Side-chain substitutions in a nanobody designed against a CHRD domain-containing protein

The target is a CHRD domain-containing protein from a Solirubrobacterales bacterium, with the sequence: MPSRTYSVKMTGKAETPTGAPNGSASAVVTLHGKTDQVCWRFKNLKGVTDPTYAHIHKGASGTSGNIVVALSTGLNFLTKGCVASSSTLIKAIEANPHSYYVNIHSKKYTGGAVRAQL

The starting nanobody, numbered sequentially along its chain, is: QVQLAESGGGLVQPGGSLRLSCSASGGAFDSYYMGWYRQAPGKQRELVASIITGEYGSTNYADSVKGRFTISRDNVEKRVYLEMNNLKPEDTAVYYCNAFRGDRPYWGQGTQVTVSS

This is the structural model for those sequences.
Amino acid sequence: MPSRTYSVKMTGKAETPTGAPNGSASAVVTLHGKTDQVCWRFKNLKGVTDPTYAHIHKGASGTSGNIVVALSTGLNFLTKGCVASSSTLIKAIEANPHSYYVNIHSKKYTGGAVRAQL
Amino acid sequence: QVQLAESGGGLVQPGGSLRLSCSASGGAFDSYYMGWYRQAPGKQRELVASIITGEYGSTNYADSVKGRFTISRDNVEKRVYLEMNNLKPEDTAVYYCNAFRGDRPYWGQGTQVTVSS
Repeated sequence: MPSRTYSVKMTGKAETPTGAPNGSASAVVTLHGKTDQVCWRFKNLKGVTDPTYAHIHKGASGTSGNIVVALSTGLNFLTKGCVASSSTLIKAIEANPHSYYVNIHSKKYTGGAVRAQL
Repeated sequence: QVQLAESGGGLVQPGGSLRLSCSASGGAFDSYYMGWYRQAPGKQRELVASIITGEYGSTNYADSVKGRFTISRDNVEKRVYLEMNNLKPEDTAVYYCNAFRGDRPYWGQGTQVTVSS
């Protein structure tokens, strides 16, 4: 089963409630169905001061949803990495990627600074 | 209001076991993500174990604790546990429970674990 990659542009306007007004970032999210891993890379963070956490959530555009993957989880923000997940989740995201979003939290925008649907 | 409270810490000899408990109230147990972090003196807080519940659930562990620690969730008692076996002096830290209610993180006040001969 081939891996599936999503390249998205994250903005503050995409968050609910609205995140950083001038915030943006690029995200590449790769789903590895053979190894049950989710890998990510963030680039070009702009207007995202003091980033803290990053997740993938289940939620349609304009809604806030529950965490389904914890990407960066420590006090040291990670711009890339891989984490274990499940084949069930990976298949669910591949079937309906627009129902899931990636986001970055910050100290000021604890509910989310920038976001993009997959 | 969301509240998390840790318990079960203490002093234990190397090779011993402890079971930490985190009670969640104010809707914190509706969180799909709960985690245990630890912070040793002079160190940054680090992830120890996390659990994502629901249809797409999973657990994750820091490499340093794999095979020794187990995170679990009890939906009846509304608690998350960290079962710690074969404890080592380097496991000495304050252990914190974490949850995300929607998009917002919440923390408990911590419980001390000391592993010393």

All structures and binding changes described here are computational predictions, not experimental observations.

Relative to the starting design, Y56F/G57A/D103E is predicted to bind better. In the binder's CDR2, Phe56 keeps the tyrosine's contacts with target Thr88, Leu89 and Ala92 and adds Val68, a largely nonpolar patch, while Ala57 only grazes target Ser86. In CDR3, the longer Glu103 trades target His105 for His57 and hydrogen-bonds to target Ser64 and Tyr101, although it lies near the like charge of target Glu15. The credit cannot be divided, and all three substitutions pass into the parent, the best design so far.

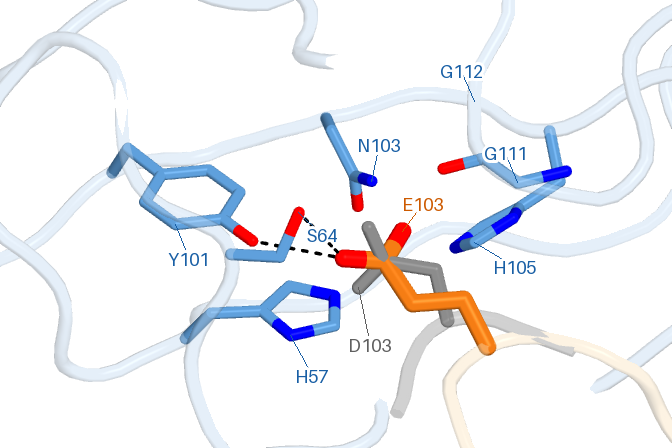
D103E beside target His57, Ser64, Tyr101 and His105, with the old side chain in gray, the new one in orange and target residues in blue. The close-ups each come from a single predicted structure, whose polar contacts are dashed; the text goes by what most predictions agree on, which may be fewer bonds.

The effect of I52L/F56Q/E103A is to lower predicted affinity sharply. The model finds no reliable placement for the binder, so the new contacts are unknown. The variant reshapes CDR2 residue 52 beside target Val68, makes residue 56 polar and removes the hydrogen-bonding group at 103. Any of these could be responsible, and the parent is retained.

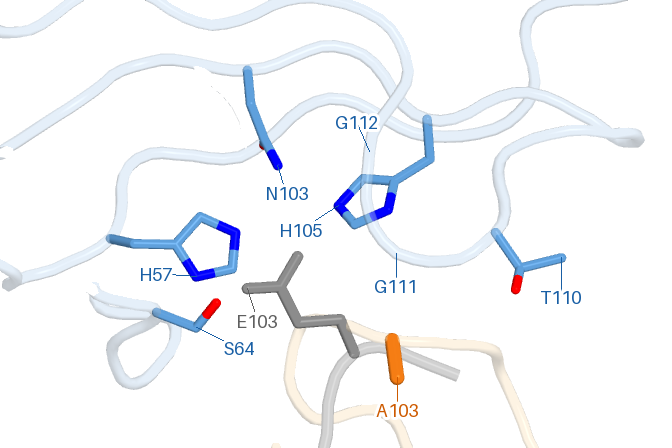
E103A laid onto the parent's pose, near target His57, Ser64 and His105.

Variant Y33L/E103N behaves in the model as an improved binder. In CDR1, Leu33 meets target Ile67 and Ala70, as the tyrosine did. Binder Asn103 keeps the contact with target His57 and the hydrogen bond to Ser64, and exchanges the bond to Tyr101 for one to the Gly65 backbone. Its neutral amide may also relieve repulsion from target Glu15, while binder Arg104 gains a contact with target Thr110. Both substitutions are carried forward, their separate contributions unresolved.

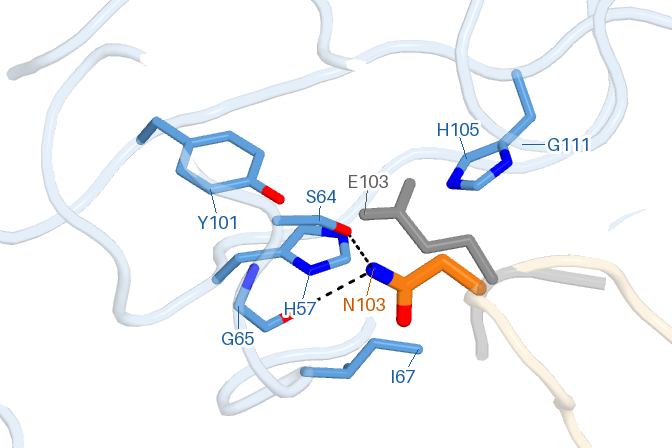
E103N with target His57, Ser64, Gly65 and neighboring residues.

There is reason to expect that Y32I makes binding weaker. The new CDR1 isoleucine still lies against target Asn66, but a branched hydrocarbon may be a poor partner for that polar residue. Elsewhere, binder Arg104 loses target Thr110 and binder Asn103 gains target His105. The parent keeps Tyr32.

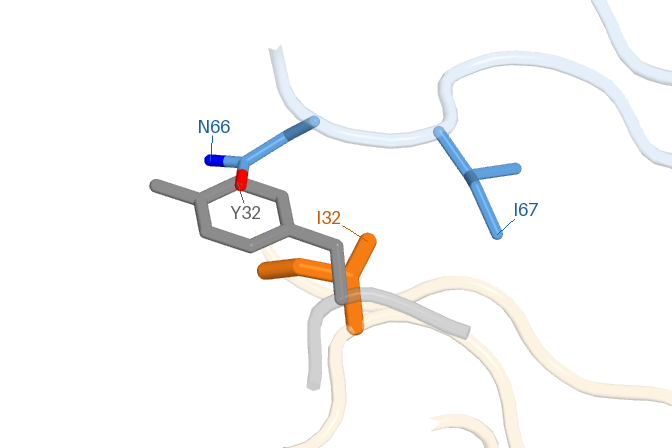
Y32I next to target Asn66 and Ile67.

In a word, the prediction for Y32R is worse. Arginine preserves the contact with target Asn66 and gains no partner for its charge. The unchanged contacts do not explain the decline, and the substitution is dropped.

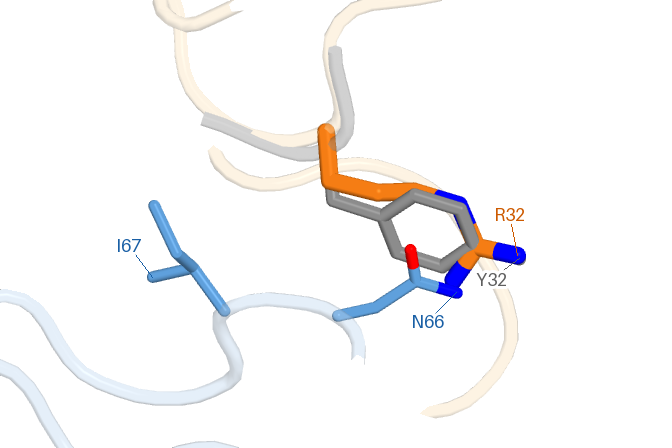
Y32R next to target Asn66 and Ile67.

For the F56W/N103D variant, predicted affinity declines steeply. Binder Trp56 touches the same target residues as phenylalanine, so its bulk brings no new partner. Binder Asp103 gives up target His57 and the hydrogen bonds to Ser64 and Gly65, settling against His105 and Gly111 as it did in the starting design, and binder Arg104 loses target Thr110. The lost bonds are a plausible cause, but the tryptophan may share the blame. Neither change is kept.

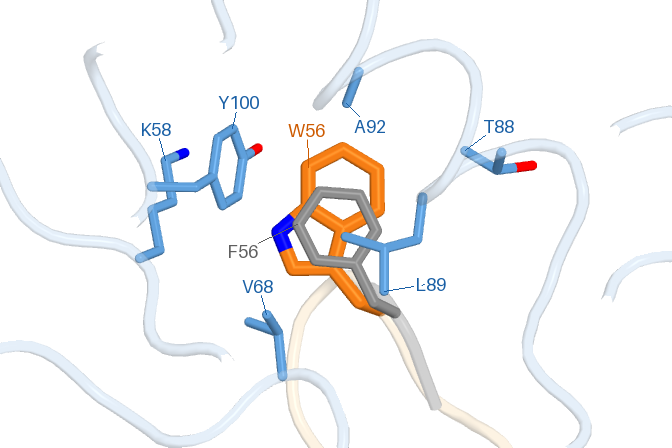
F56W among target Val68, Thr88, Leu89 and Ala92.

Compared with the parent, L33G is predicted to bind far worse, and no dependable pose emerges. Glycine removes the side chain that rested against target Ile67 and Ala70 and may also loosen CDR1. Since both tyrosine and leucine supply this contact, the position appears to need some hydrophobic bulk. Leu33 stays.

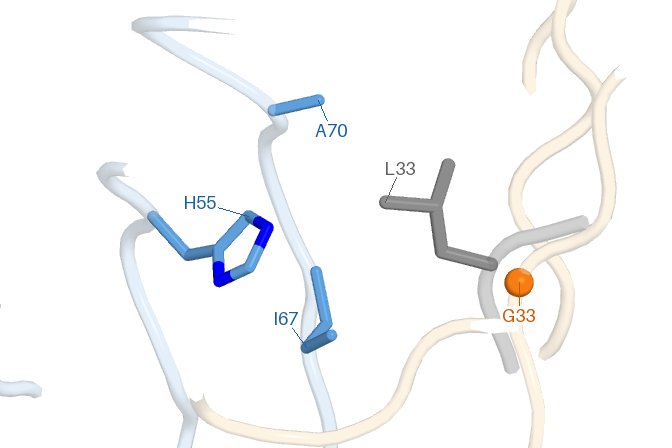
L33G superimposed on the parent's pose, near target His55, Ile67 and Ala70.

The pair Y32S/S58W raises predicted affinity. The small binder Ser32 stays against target Asn66 and adds a hydrogen bond to the Ile67 backbone. In CDR2, where Ser58 had no steady partner, tryptophan spreads over target Ala84, Ser85 and Ser86 and hydrogen-bonds to the Ala84 backbone. Binder Leu33 loses target Ala70, and binder Arg45 loses target Leu75. Either new interaction could underlie the gain, and both substitutions enter the parent.

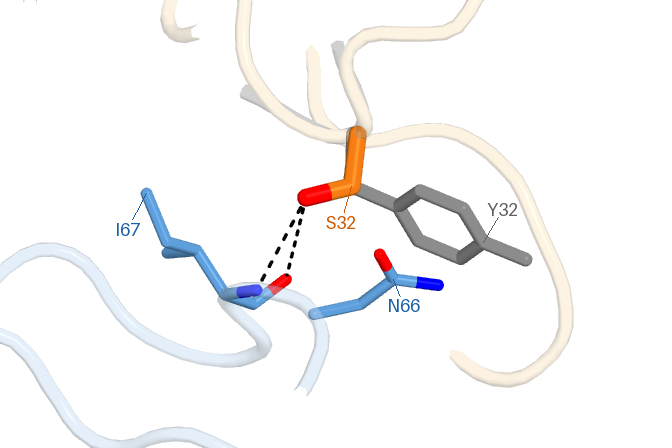
Y32S alongside target Asn66 and Ile67.

Variant I52A/R104E is modelled as a severely compromised binder. Binder Ala52 no longer reaches target Val68, and binder Trp58 shifts away from target Ala84 and Ser85 to bond with the Val68 backbone, which suggests that Ile52 helps hold the ring in place. Binder Glu104 forms hydrogen bonds to target Thr110 and the Gly111 backbone, but it also reverses a charge, and its own effect is unknown. The parent is unchanged.

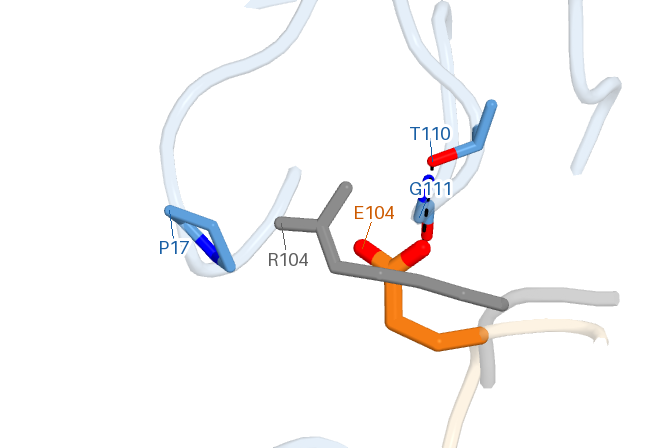
R104E near target Pro17, Thr110 and Gly111.

F100L can be expected to weaken binding. In the binder's CDR3, Phe100 lies against target Tyr53, His55 and Ile67, whereas leucine loses Tyr53 and only brushes the other two. Binder Asn103 also moves from target His57 toward His105 and Gly111. A broad, flat ring seems to fill this partly aromatic site better than a branched chain, and Phe100 is retained.

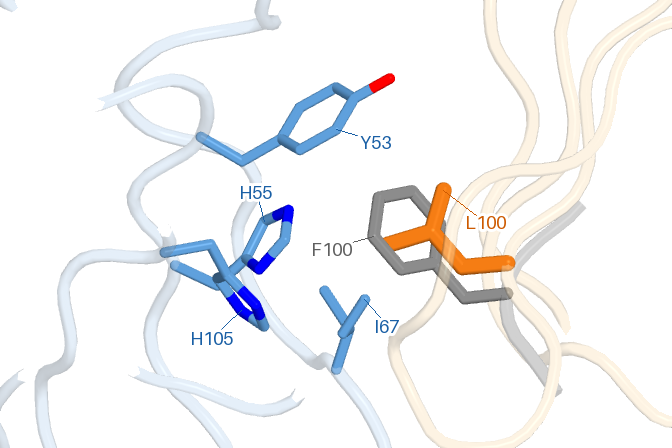
F100L with target Tyr53, His55, Ile67 and His105.

The computed verdict on F56W/W58G is much worse. Binder Trp56 again reaches only the residues that phenylalanine already covers, while binder Gly58 forfeits the whole contact with target Ala84 to Ser86, including the hydrogen bond. That loss is the more visible explanation, although the two substitutions are not separated. Both are discarded.

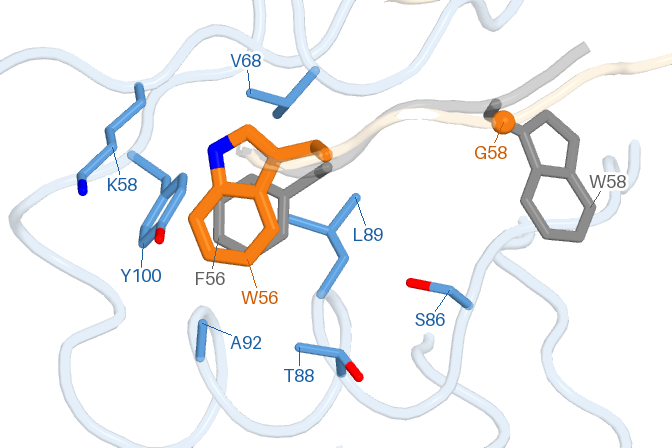
F56W/W58G near target Val68, Ser86, Thr88, Leu89 and Ala92.

For I52P/F56N/W58Y, predicted affinity falls a long way, and the binder cannot be placed with any certainty. Proline may distort CDR2, asparagine offers a short polar group to the patch around target Leu89, and tyrosine lacks the indole nitrogen available to bond with target Ala84. The individual costs are unknown, and the parent stands.

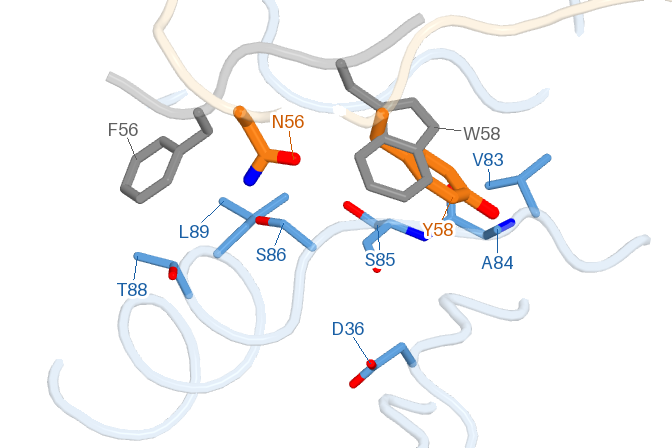
F56N/W58Y overlaid on the parent's pose, near target Ala84, Ser85, Ser86, Thr88 and Leu89.

Relative to the parent, N98H is predicted to bind better. At the base of the binder's CDR3, Asn98 makes only glancing contact with target Tyr53, whereas histidine both rests against it and hydrogen-bonds to it. A polar aromatic ring plausibly suits a tyrosine partner on both counts. Binder Arg45 also regains target Leu75, and His98 is carried forward.

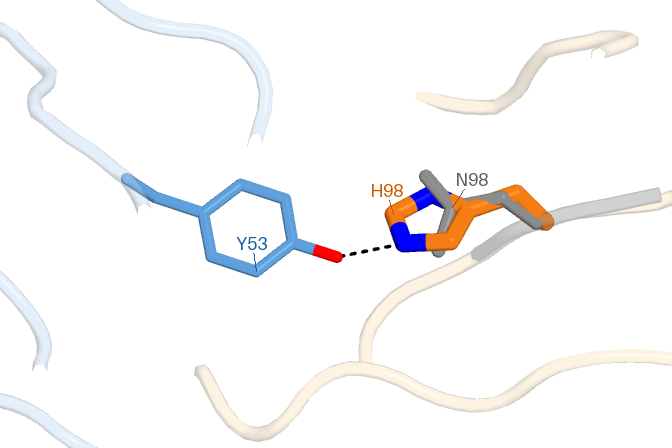
N98H beside target Tyr53.

The combination W58T/P105H lowers predicted affinity greatly. Binder Thr58 scarcely reaches target Ala84 and Ser85 and loses the backbone hydrogen bond. In CDR3, binder His105 keeps the proline's contact with target Tyr53 but not with Thr110, and binder His98 loses its hold on Tyr53. With two regions disturbed, this step cannot apportion the loss, and neither substitution is kept.

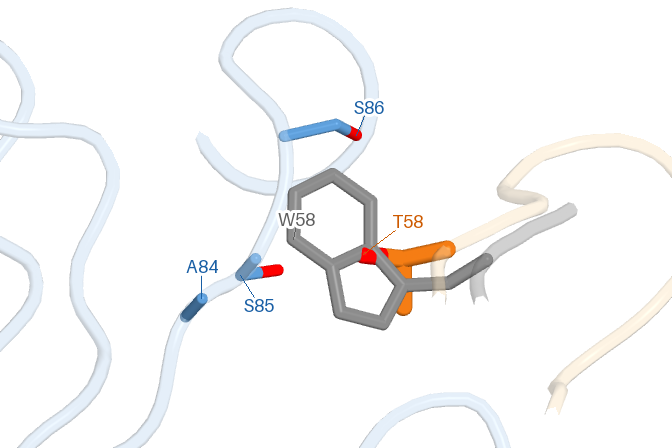
W58T, from the W58T/P105H variant, beside target Ala84, Ser85 and Ser86.

Variant W58T alone behaves in the model as a much poorer binder, so the preceding loss does not require P105H. Threonine again makes only marginal contact with target Ala84 and Ser85, and binder Arg104 and Pro105 lose target Thr110. Binder Asn60 takes over the bond to the Ala84 backbone without rescuing the design. The broad surface of the indole therefore seems to matter beyond its hydrogen bond, and Trp58 stays.

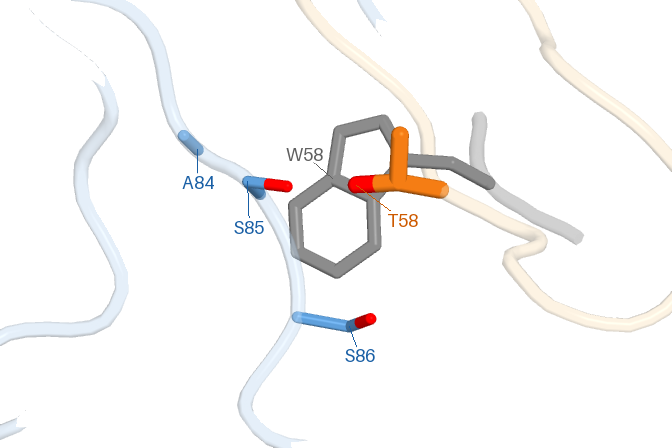
W58T as a single substitution, beside target Ala84, Ser85 and Ser86.

There is reason to expect that H98R/R104K makes binding far weaker. Binder Arg98 only skims target Tyr53 and Thr73, losing the histidine's hydrogen bond, and binder Phe100 also loses Tyr53. Binder Lys104 touches target Thr110 but no longer bonds to it. The weakened hold on Tyr53 is a likely contributor, though neither change is isolated, and both are rejected.

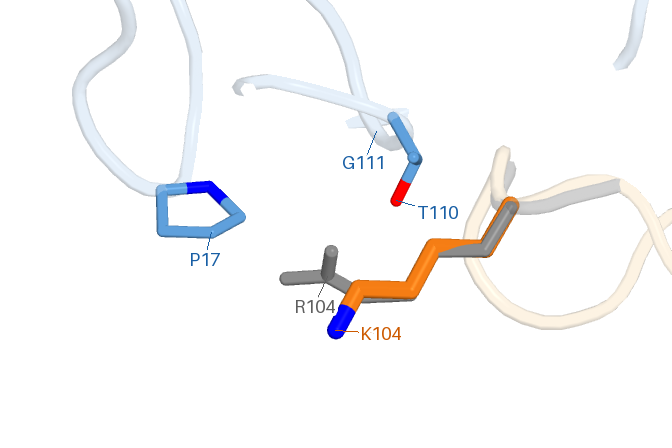
R104K near target Pro17, Thr110 and Gly111.

The best design overall is the one reached with N98H. It carries Y32S/Y33L/Y56F/G57A/S58W/N98H/D103N, has a confidently modelled interface and is predicted to bind far better than the starting nanobody. Its sequence is: QVQLAESGGGLVQPGGSLRLSCSASGGAFDSSLMGWYRQAPGKQRELVASIITGEFAWTNYADSVKGRFTISRDNVEKRVYLEMNNLKPEDTAVYYCHAFRGNRPYWGQGTQVTVSS

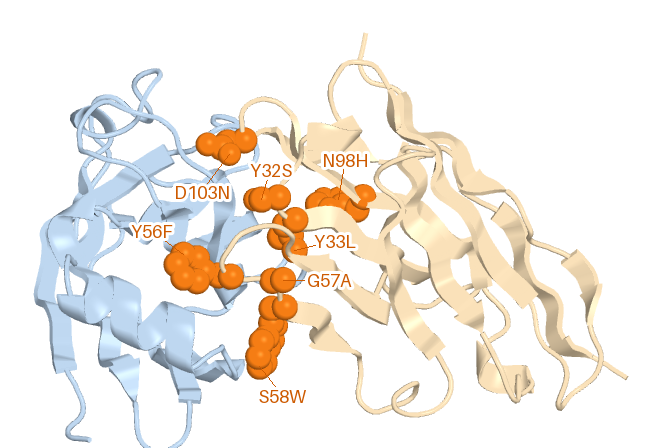
The final complex, with the target in pale blue, the binder in pale orange and side chains that differ from the start as orange spheres.

For this target, the predictions favor rings at several binder positions. Single substitutions support tryptophan at 58 over target Ala84 to Ser86, histidine at 98 against target Tyr53, and phenylalanine at 100 against target Tyr53, His55 and Ile67. They also support keeping a hydrophobic side chain at 33, beside target Ile67.

On the less direct evidence of combined changes, the predictions favor binder Ile52 and Phe56 around target Val68 and the Thr88 to Ala92 helix. They likewise favor polar partners at the binder's Ser32 for the target's Ile67 backbone, Asn103 for its Ser64 and Arg104 for its Thr110. The framework contacts with target Thr73, Leu75 and Asn76, and the salt bridge from binder Glu55 to target Lys58, are present in the final model but untested by substitution.

The predictions disfavor isoleucine or arginine at binder position 32, glycine at 33, small residues at 58 and leucine at 100. Replacing Ile52, placing tryptophan or a polar amide at 56, restoring aspartate at 103 and putting arginine at 98 also warrant caution, although each of these fared poorly only alongside other changes.